Biochemist: The surface this minibinder covers is a patch of helices and loops on an HTH merR-type domain-containing protein, where tyrosines and an isoleucine lie among several arginines.

The target is: MNIKEAANLTGLSNDTIRYYERIGIIMPVPRQENGLRDFSERSINQLKFAKTMRNAGMGVESLREYVAMIYENDDSTIPARKALLLEQAELMQEKITKMQEAHDYLLFKVENYEGHMRESEQKLQ

The 64-residue starting binder is: SEEEIERLARLIISDEELTDDEAGKSYRFLVKLAGEYDDDDLVFSEEDKENIFSIFARLLIKNQ

Predicted complex (target, then binder):
């Protein structure tokens, strides 16, 4: 299938699909005789996986490293794959903690608006 | 220069604030600057270029 069909099936833009191929998040997509990309079922599965992992918060560089180990198809890399996923989970936990702190700070500002916030606003004015 | 292109390419891939569309378009622009083009869609409007250079400026300042 062509890139337009692949984009529709995966919900990814053409720019994102080309980017993923270029940097190695998906394997190189074979070209037809006319030079256009021919996306296979495997190509679509790789795109859907990449989208899922990106939506789960995995960074682009980490995803690239992870899928490279998968594409090698070598079970000896399974411990490294697990370690990378754990690292991503820990990074996600740090983001959750920072979001909680930001949430609590905003509630503090609301609760103390008549005192602390009024003084801070005058420094900005 | 080739060193600046390579630096920006690494900064694009590692940045957590860029959307994948922003990163993809910016990376494709760098590929064109490096003389590596194999895609038909390497045409950039003046608006595209302004957005891409703004992204480059942010990445370079952020990573000083």
């Amino acid at each position: 299938m062509n890139i337009k069909e692949a984009a529709n099936l995966t919900g990814l833009s053409n720019d994102t699909i080309r980017y993923y191929e270029r940097i190695g998040i998906i394997m190189p997509v074979p070209r037809q005789e006319n030079g256009l990309r021919d996306f296979s079922e495997r190509s679509i599965n790789q795109l859907k996986f990449a989208k899922t992992m990106r939506n789960a918060g995995m960074g682009v560089e980490s995803l690239r490293e992870y899928v490279a180990m998968i594409y090698e198809n070598d079970d000896s890399t399974i411990p490294a794959r697990k370690a990378l996923l754990l690292e991503q989970a820990e990074l996600m936990q740090e983001k959750i903690t920072k979001m909680q702190e930001a949430h609590d700070y905003l509630l503090f500002k609301v609760e103390n608006y008549e005192g602390h916030m009024r003084e801070s606003e005058q420094k900005l004015q | 220069s080739e060193e600046e292109i390579e630096r920006l390419a690494r900064l694009i891939i590692s940045d957590e604030e860029l959307t994948d569309d922003e990163a993809g378009k910016s990376y494709r622009f760098l590929v064109k600057l490096a003389g590596e083009y194999d895609d038909d869609d390497l045409v950039f409007s003046e608006e595209d270029k302004e957005n891409i250079f703004s992204i480059f400026a942010r990445l370079l300042i952020k990573n000083q």

What kind of evidence do we have?

Structural biologist: All structures and outcomes here are computed, reflecting predicted interface quality without support from any experiment.

Biochemist: D21, in the binder's second helix, hydrogen-bonds to target S13 and T16. What does D21S do?

Structural biologist: It is predicted to diminish binding. The mutant cannot be placed reliably on the target, so its contacts are unknown. Serine may be too short to reach both hydroxyls.

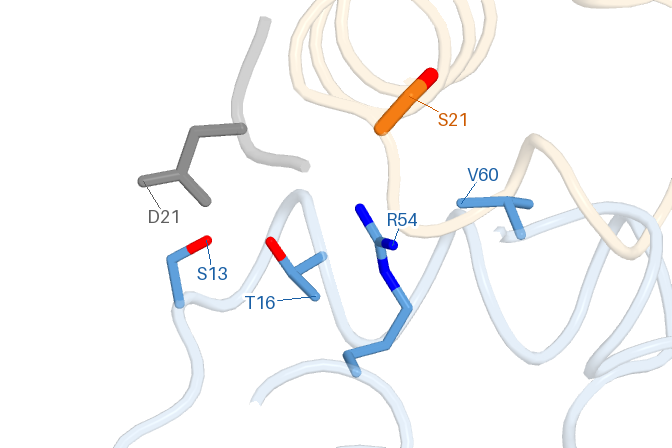
D21S overlaid on the earlier pose near target S13, T16, R54 and V60, with the old side chain gray, the new one orange and target residues blue. Throughout, dashed lines are the polar contacts of just the one model drawn; the description keeps to bonds found in a majority of the models.

Biochemist: And D21E, which keeps the charge facing those hydroxyls?

Structural biologist: Also a predicted loss, again with no dependable binding position. Charge alone seems insufficient, and length probably matters. The starting sequence remains the best design so far.

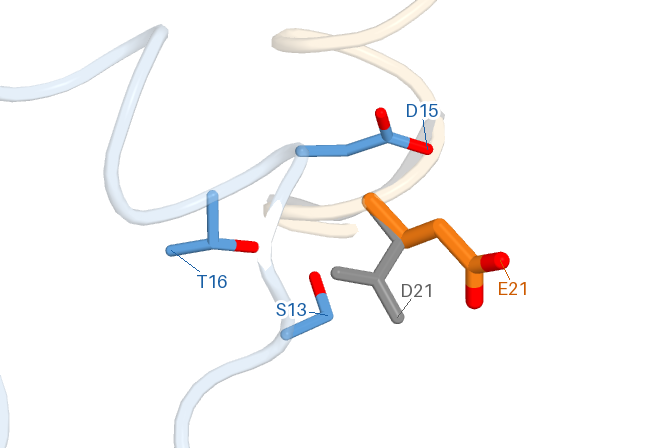
D21E overlaid on the earlier pose near target S13, D15 and T16.

Biochemist: Further along that helix, V31 rests against target R22. How does V31D fare?

Structural biologist: The modelled interface improves greatly. D31 still lies against R22 and adds a salt bridge, so the likely benefit is giving that positive side chain a negative partner. This becomes the best design so far.

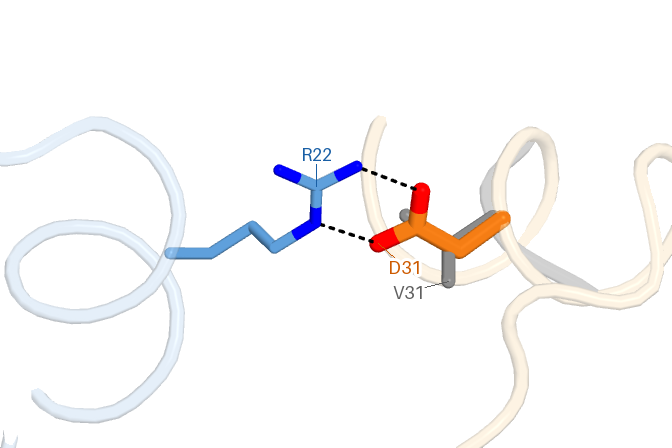
V31D beside target R22.

Biochemist: G24, also in the second helix, only grazes target D15 and Y19. What about G24A?

Structural biologist: The prediction is essentially unchanged. The new methyl group settles against both residues, apparently to little advantage in this design, and glycine stays.

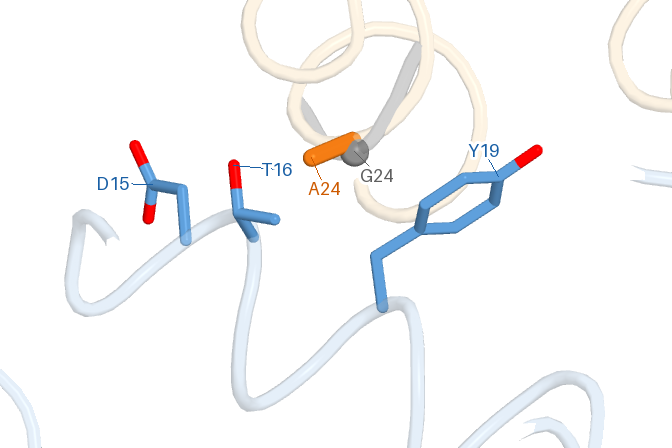
G24A with target D15, T16 and Y19.

Biochemist: One turn along, binder Y27 lies against target Y19, R22 and I23. What happens with Y27F?

Structural biologist: It comes out level in silico and is not adopted. Phenylalanine meets the same residues, suggesting that the ring does the work and the hydroxyl adds little.

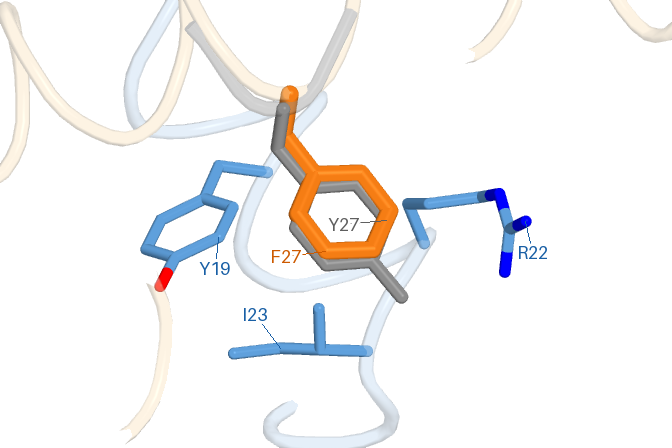
Y27F among target Y19, R22 and I23.

Biochemist: L18, in the loop before the binder's second helix, brushes target R54. And L18F?

Structural biologist: That mutant underperforms in silico. F18 finds no lasting partner on the target. Binder E16 gains a salt bridge to target R54 and a hydrogen bond to the backbone of target V60, while binder D20 loses touch with target T16. The bulkier ring may rearrange the loop at a cost those new bonds cannot repay.

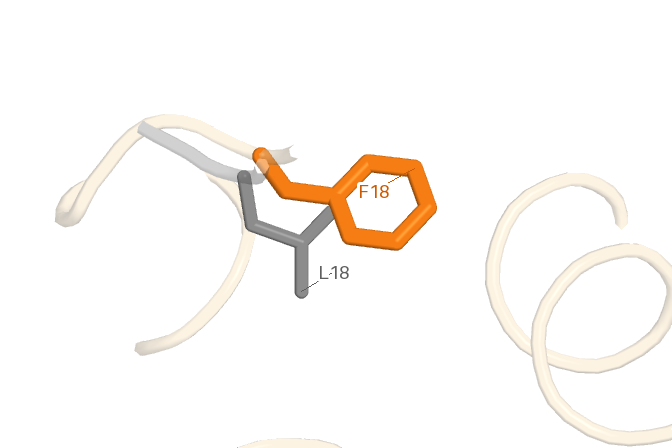
L18F, with no target residue near enough to draw.

Biochemist: Back at binder Y27, which covers target Y19, R22 and I23, what does Y27W give?

Structural biologist: A large predicted loss. Tryptophan keeps those neighbours, but binder I13 separates from target R64. Perhaps the larger ring props the surfaces apart, though the contacts only partly explain so big an effect.

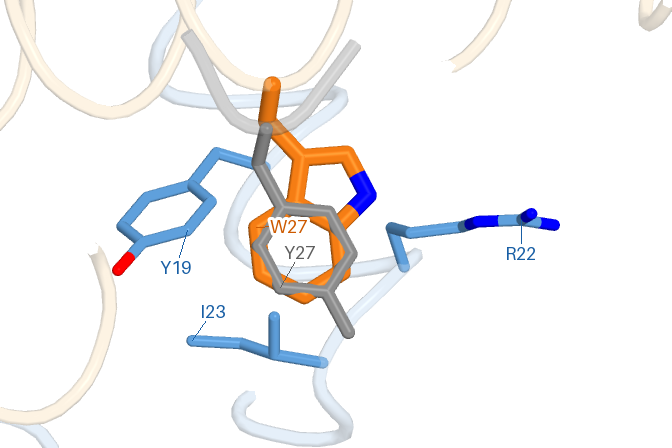
Y27W among target Y19, R22 and I23.

Biochemist: I13 itself, in the binder's first helix, nestles against target I23, E61 and R64. How about I13S?

Structural biologist: The modelled interface deteriorates sharply, leaving no trustworthy arrangement of the complex. Small, polar serine probably cannot cover I23 and the hydrocarbon stems of E61 and R64.

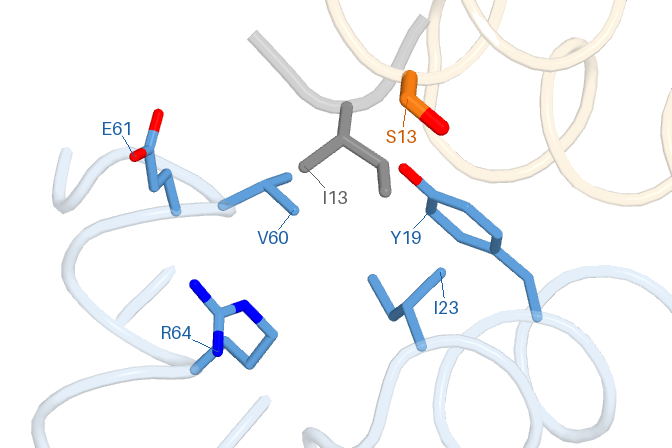
I13S near target Y19, I23, V60, E61 and R64.

Biochemist: And I13M, offering those same neighbours a different hydrophobic side chain?

Structural biologist: This too is predicted to diminish binding greatly, with the binder's placement uncertain. Methionine is longer and more flexible, so the site may need isoleucine's compact, branched shape.

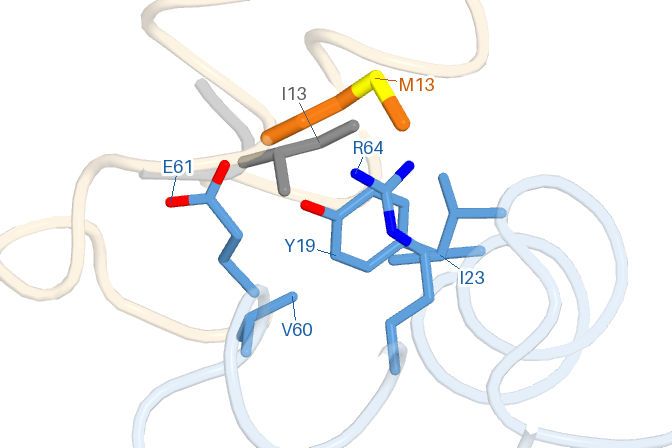
I13M overlaid on the earlier pose near target I23, E61 and R64.

Biochemist: With D31 now in the binder, what does D21E do to the hydrogen bonds with target S13 and T16?

Structural biologist: The swap again brings a predicted loss. Binder E21 bonds only to S13 and approaches the negative target D15, while binder D20 loses contact with T16. The extra carbon probably misplaces the carboxylate.

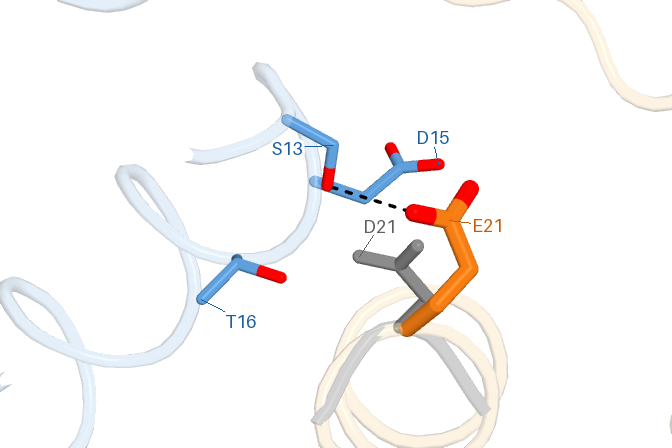
D21E with target S13, D15 and T16.

Biochemist: In the binder, first-helix I12 skims target Y19, and loop residue D38 forms salt bridges with target R31 and R37. What about I12F with D38N?

Structural biologist: Together they underperform badly in silico, and no reliable complex emerges. Added bulk could crowd Y19, or the neutral amide could weaken attraction to the arginines. The two effects cannot be separated.

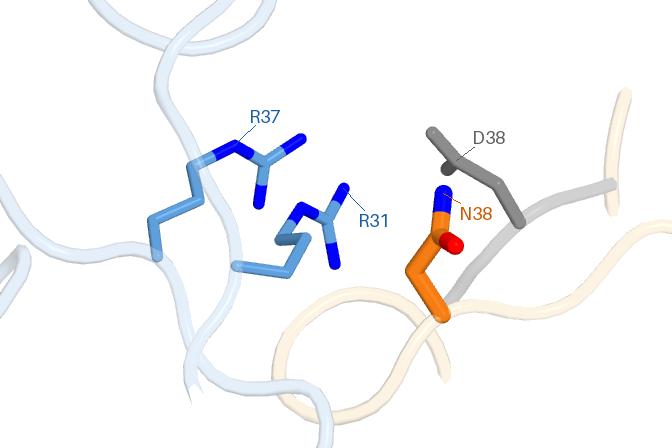
D38N beside target R31 and R37.

Biochemist: What if I13K replaces the binder isoleucine lying against target I23, E61 and R64?

Structural biologist: The modelled interface deteriorates. K13 makes no persistent target contact, even with E61. Binder D20 and D21 let go of target T16, and binder Y27 leaves I23. Instead, D20 meets target Y19, D21 nears the like-charged target D15, and binder D39 touches target G35. Losing a hydrophobic anchor seems to shift the binder.

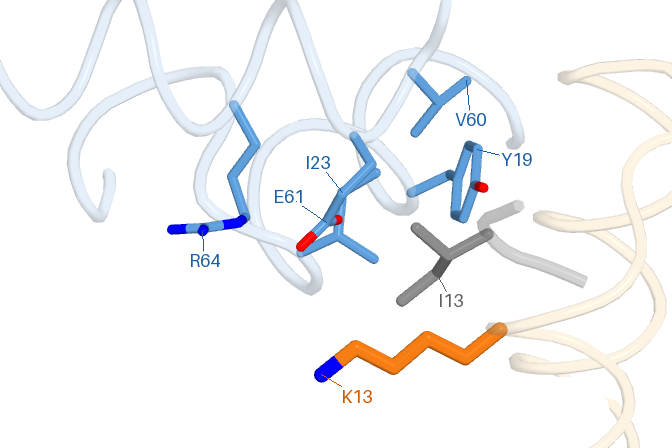
I13K near target Y19, I23, V60, E61 and R64.

Biochemist: Among the binder's loop residues, E36 forms a salt bridge with target R22, while L42 has no regular target partner. How do E36F and L42V do together?

Structural biologist: They are predicted to boost binding, and both join D31 in the best design so far. F36 only brushes R22 and V42 makes no lasting contact, so the contacts neither explain the gain nor assign it to one swap.

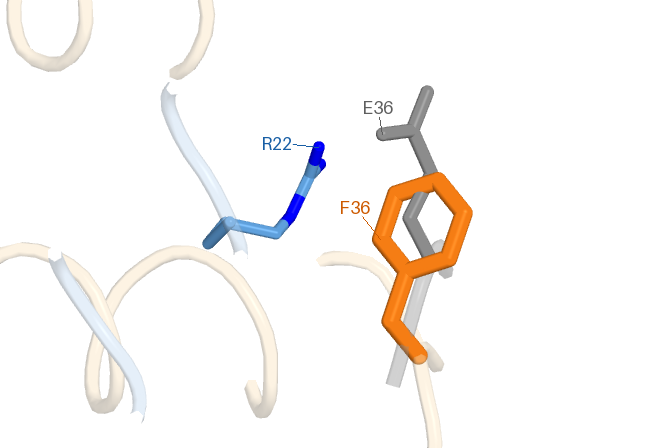
E36F beside target R22.

Biochemist: Binder D31 pairs with target R22, and binder loop residue D39 touches target L36 and pairs with R37. What comes of D31S plus D39E?

Structural biologist: A large predicted loss. S31 hardly reaches R22. E39 keeps the old partners and adds a salt bridge to target R31, but binder D38 loses its own bridge to that arginine. Removing D31's charge is a plausible cause, given V31D, although D39E may contribute.

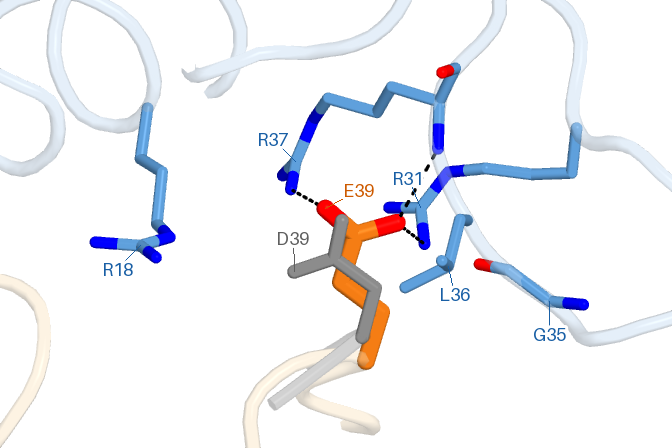
D39E with target R18, R31, G35, L36 and R37.

Biochemist: Binder Y27 also touches target R22, along with Y19 and I23. What does Y27D do?

Structural biologist: It is expected to diminish binding severely, and the binder has no convincing position. A possible charge pair with R22 apparently cannot replace a ring covering Y19 and I23.

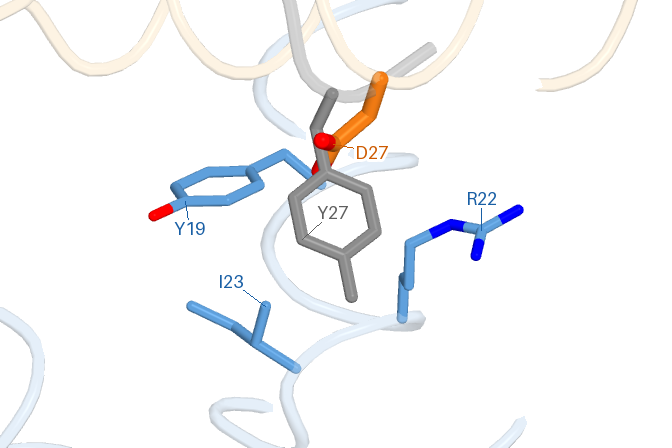
Y27D near target Y19, R22 and I23.

Biochemist: Binder G24 still just skims target D15 and Y19. How does G24A fare with F36 and V42 present?

Structural biologist: Here it outperforms the best design so far in silico and is kept. A24 again sits against D15 and Y19, while binder K25 loses contact with D15. The methyl may fill a small gap, but it made the same contacts when it was neutral, so its benefit seems to depend on the surrounding sequence.

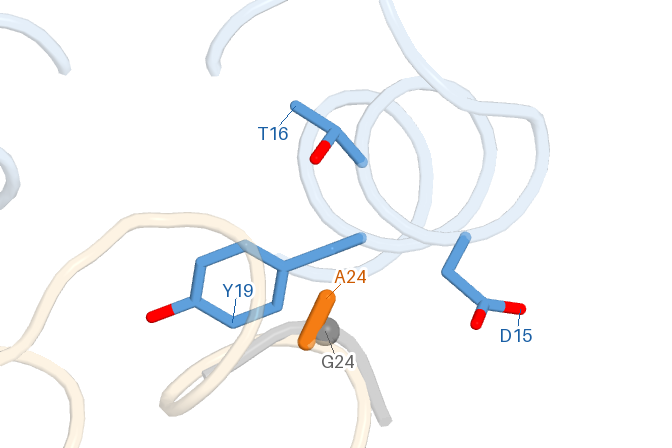
G24A with target D15, T16 and Y19.

Biochemist: S14, in the binder's first helix, has a glancing contact with target E61. And S14A?

Structural biologist: A predicted gain, and the swap is carried forward. A14 is just as marginal a partner for E61, and binder D40 loses a salt bridge to target R18, so the contacts offer no explanation. Alanine's preference for helices might steady the segment carrying I13.

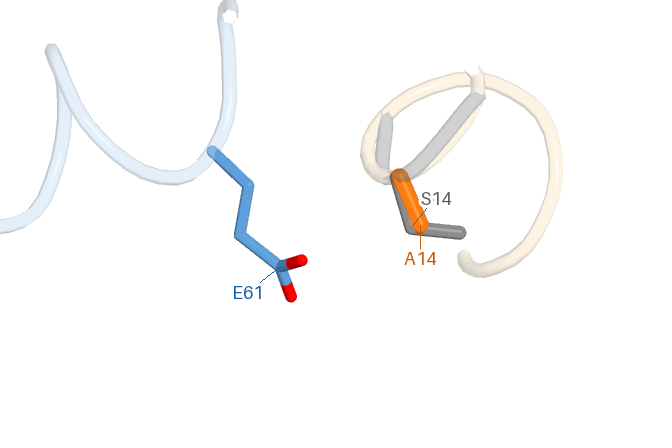
S14A beside target E61.

Biochemist: Binder F36 only grazes target R22. What happens when F36E restores the original glutamate?

Structural biologist: The mutant underperforms in silico. E36 scarcely meets R22, and their salt bridge does not return. Binder D38 loses its bridge to target R31, binder D39 leaves target L36, and binder D40 moves away from target D15. This supports a contribution from F36 itself, perhaps through positioning the loop.

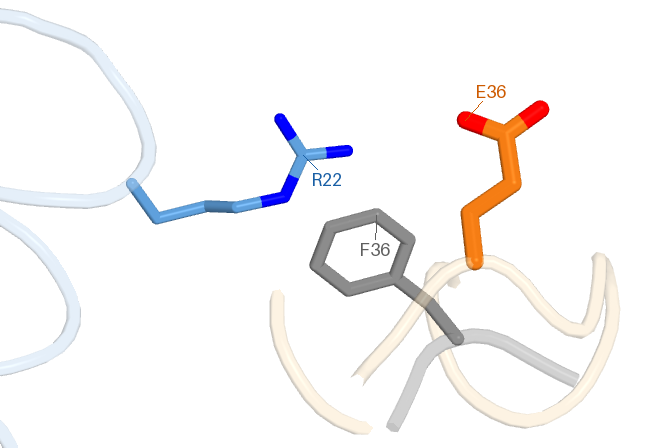
F36E beside target R22.

Biochemist: A9, in the binder's first helix, has no consistent target contact. What about A9K?

Structural biologist: Predicted binding is about the same, so alanine stays. K9 sits near the like-charged target R22, as binder R28 does near target R18 and binder D38 near target E21. Binder I13 gains a backbone hydrogen bond with target E61, while binder D39 leaves target L36 and binder D40 withdraws from target D15 and R18. These changes may roughly cancel.

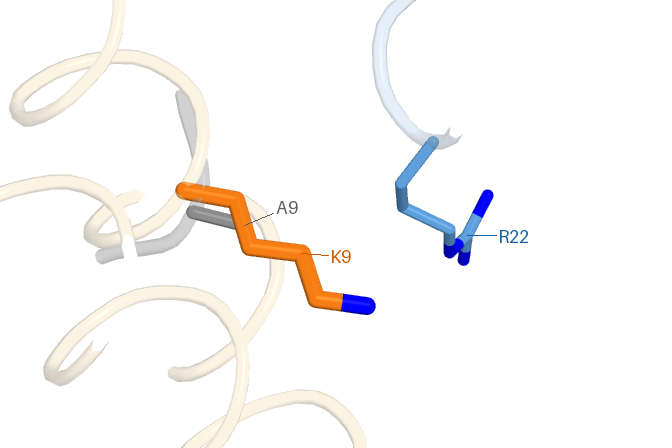
A9K beside target R22.

Biochemist: Which design is best overall?

Structural biologist: The one carrying S14A, G24A, V31D, E36F and L42V. It shows a large predicted gain over the start, and its interface is modelled with confidence.

Its sequence is: SEEEIERLARLIIADEELTDDEAAKSYRFLDKLAGFYDDDDVVFSEEDKENIFSIFARLLIKNQ

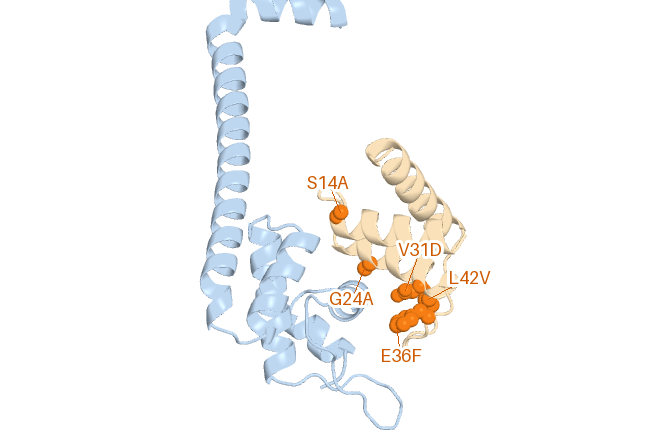
The final complex, with the target pale blue, the binder pale orange and side chains that differ from the start as orange spheres.

Biochemist: So what does this target want from a binder?

Structural biologist: The predictions favor a closely fitted hydrophobic centre. That means isoleucine at binder position 13, against target I23, E61 and R64, and tyrosine or phenylalanine at 27, against target Y19, R22 and I23. Binder A23 and A24 also cover Y19, with the benefit of A24 depending on context.

Around that centre, they favor acidic side chains facing the target's arginines. The clearest case is binder D31 with R22. In the final model, binder D20 also pairs with R54 and hydrogen-bonds to target Y20, binder D38 pairs with R31 and R37, and binder D39 with R18 and R37. Aspartate is preferred to serine or glutamate at binder position 21, although its original hydrogen bonds are absent from the final model and it lies near target D15. Binder A14 and F36 seem to help indirectly, while V42 is never assessed alone.

The predictions argue against serine, methionine or lysine at binder position 13, tryptophan or aspartate at 27, and phenylalanine at 18. Removing the charge at 31 or 38 also looks risky, though D31S and D38N each appear only alongside another swap.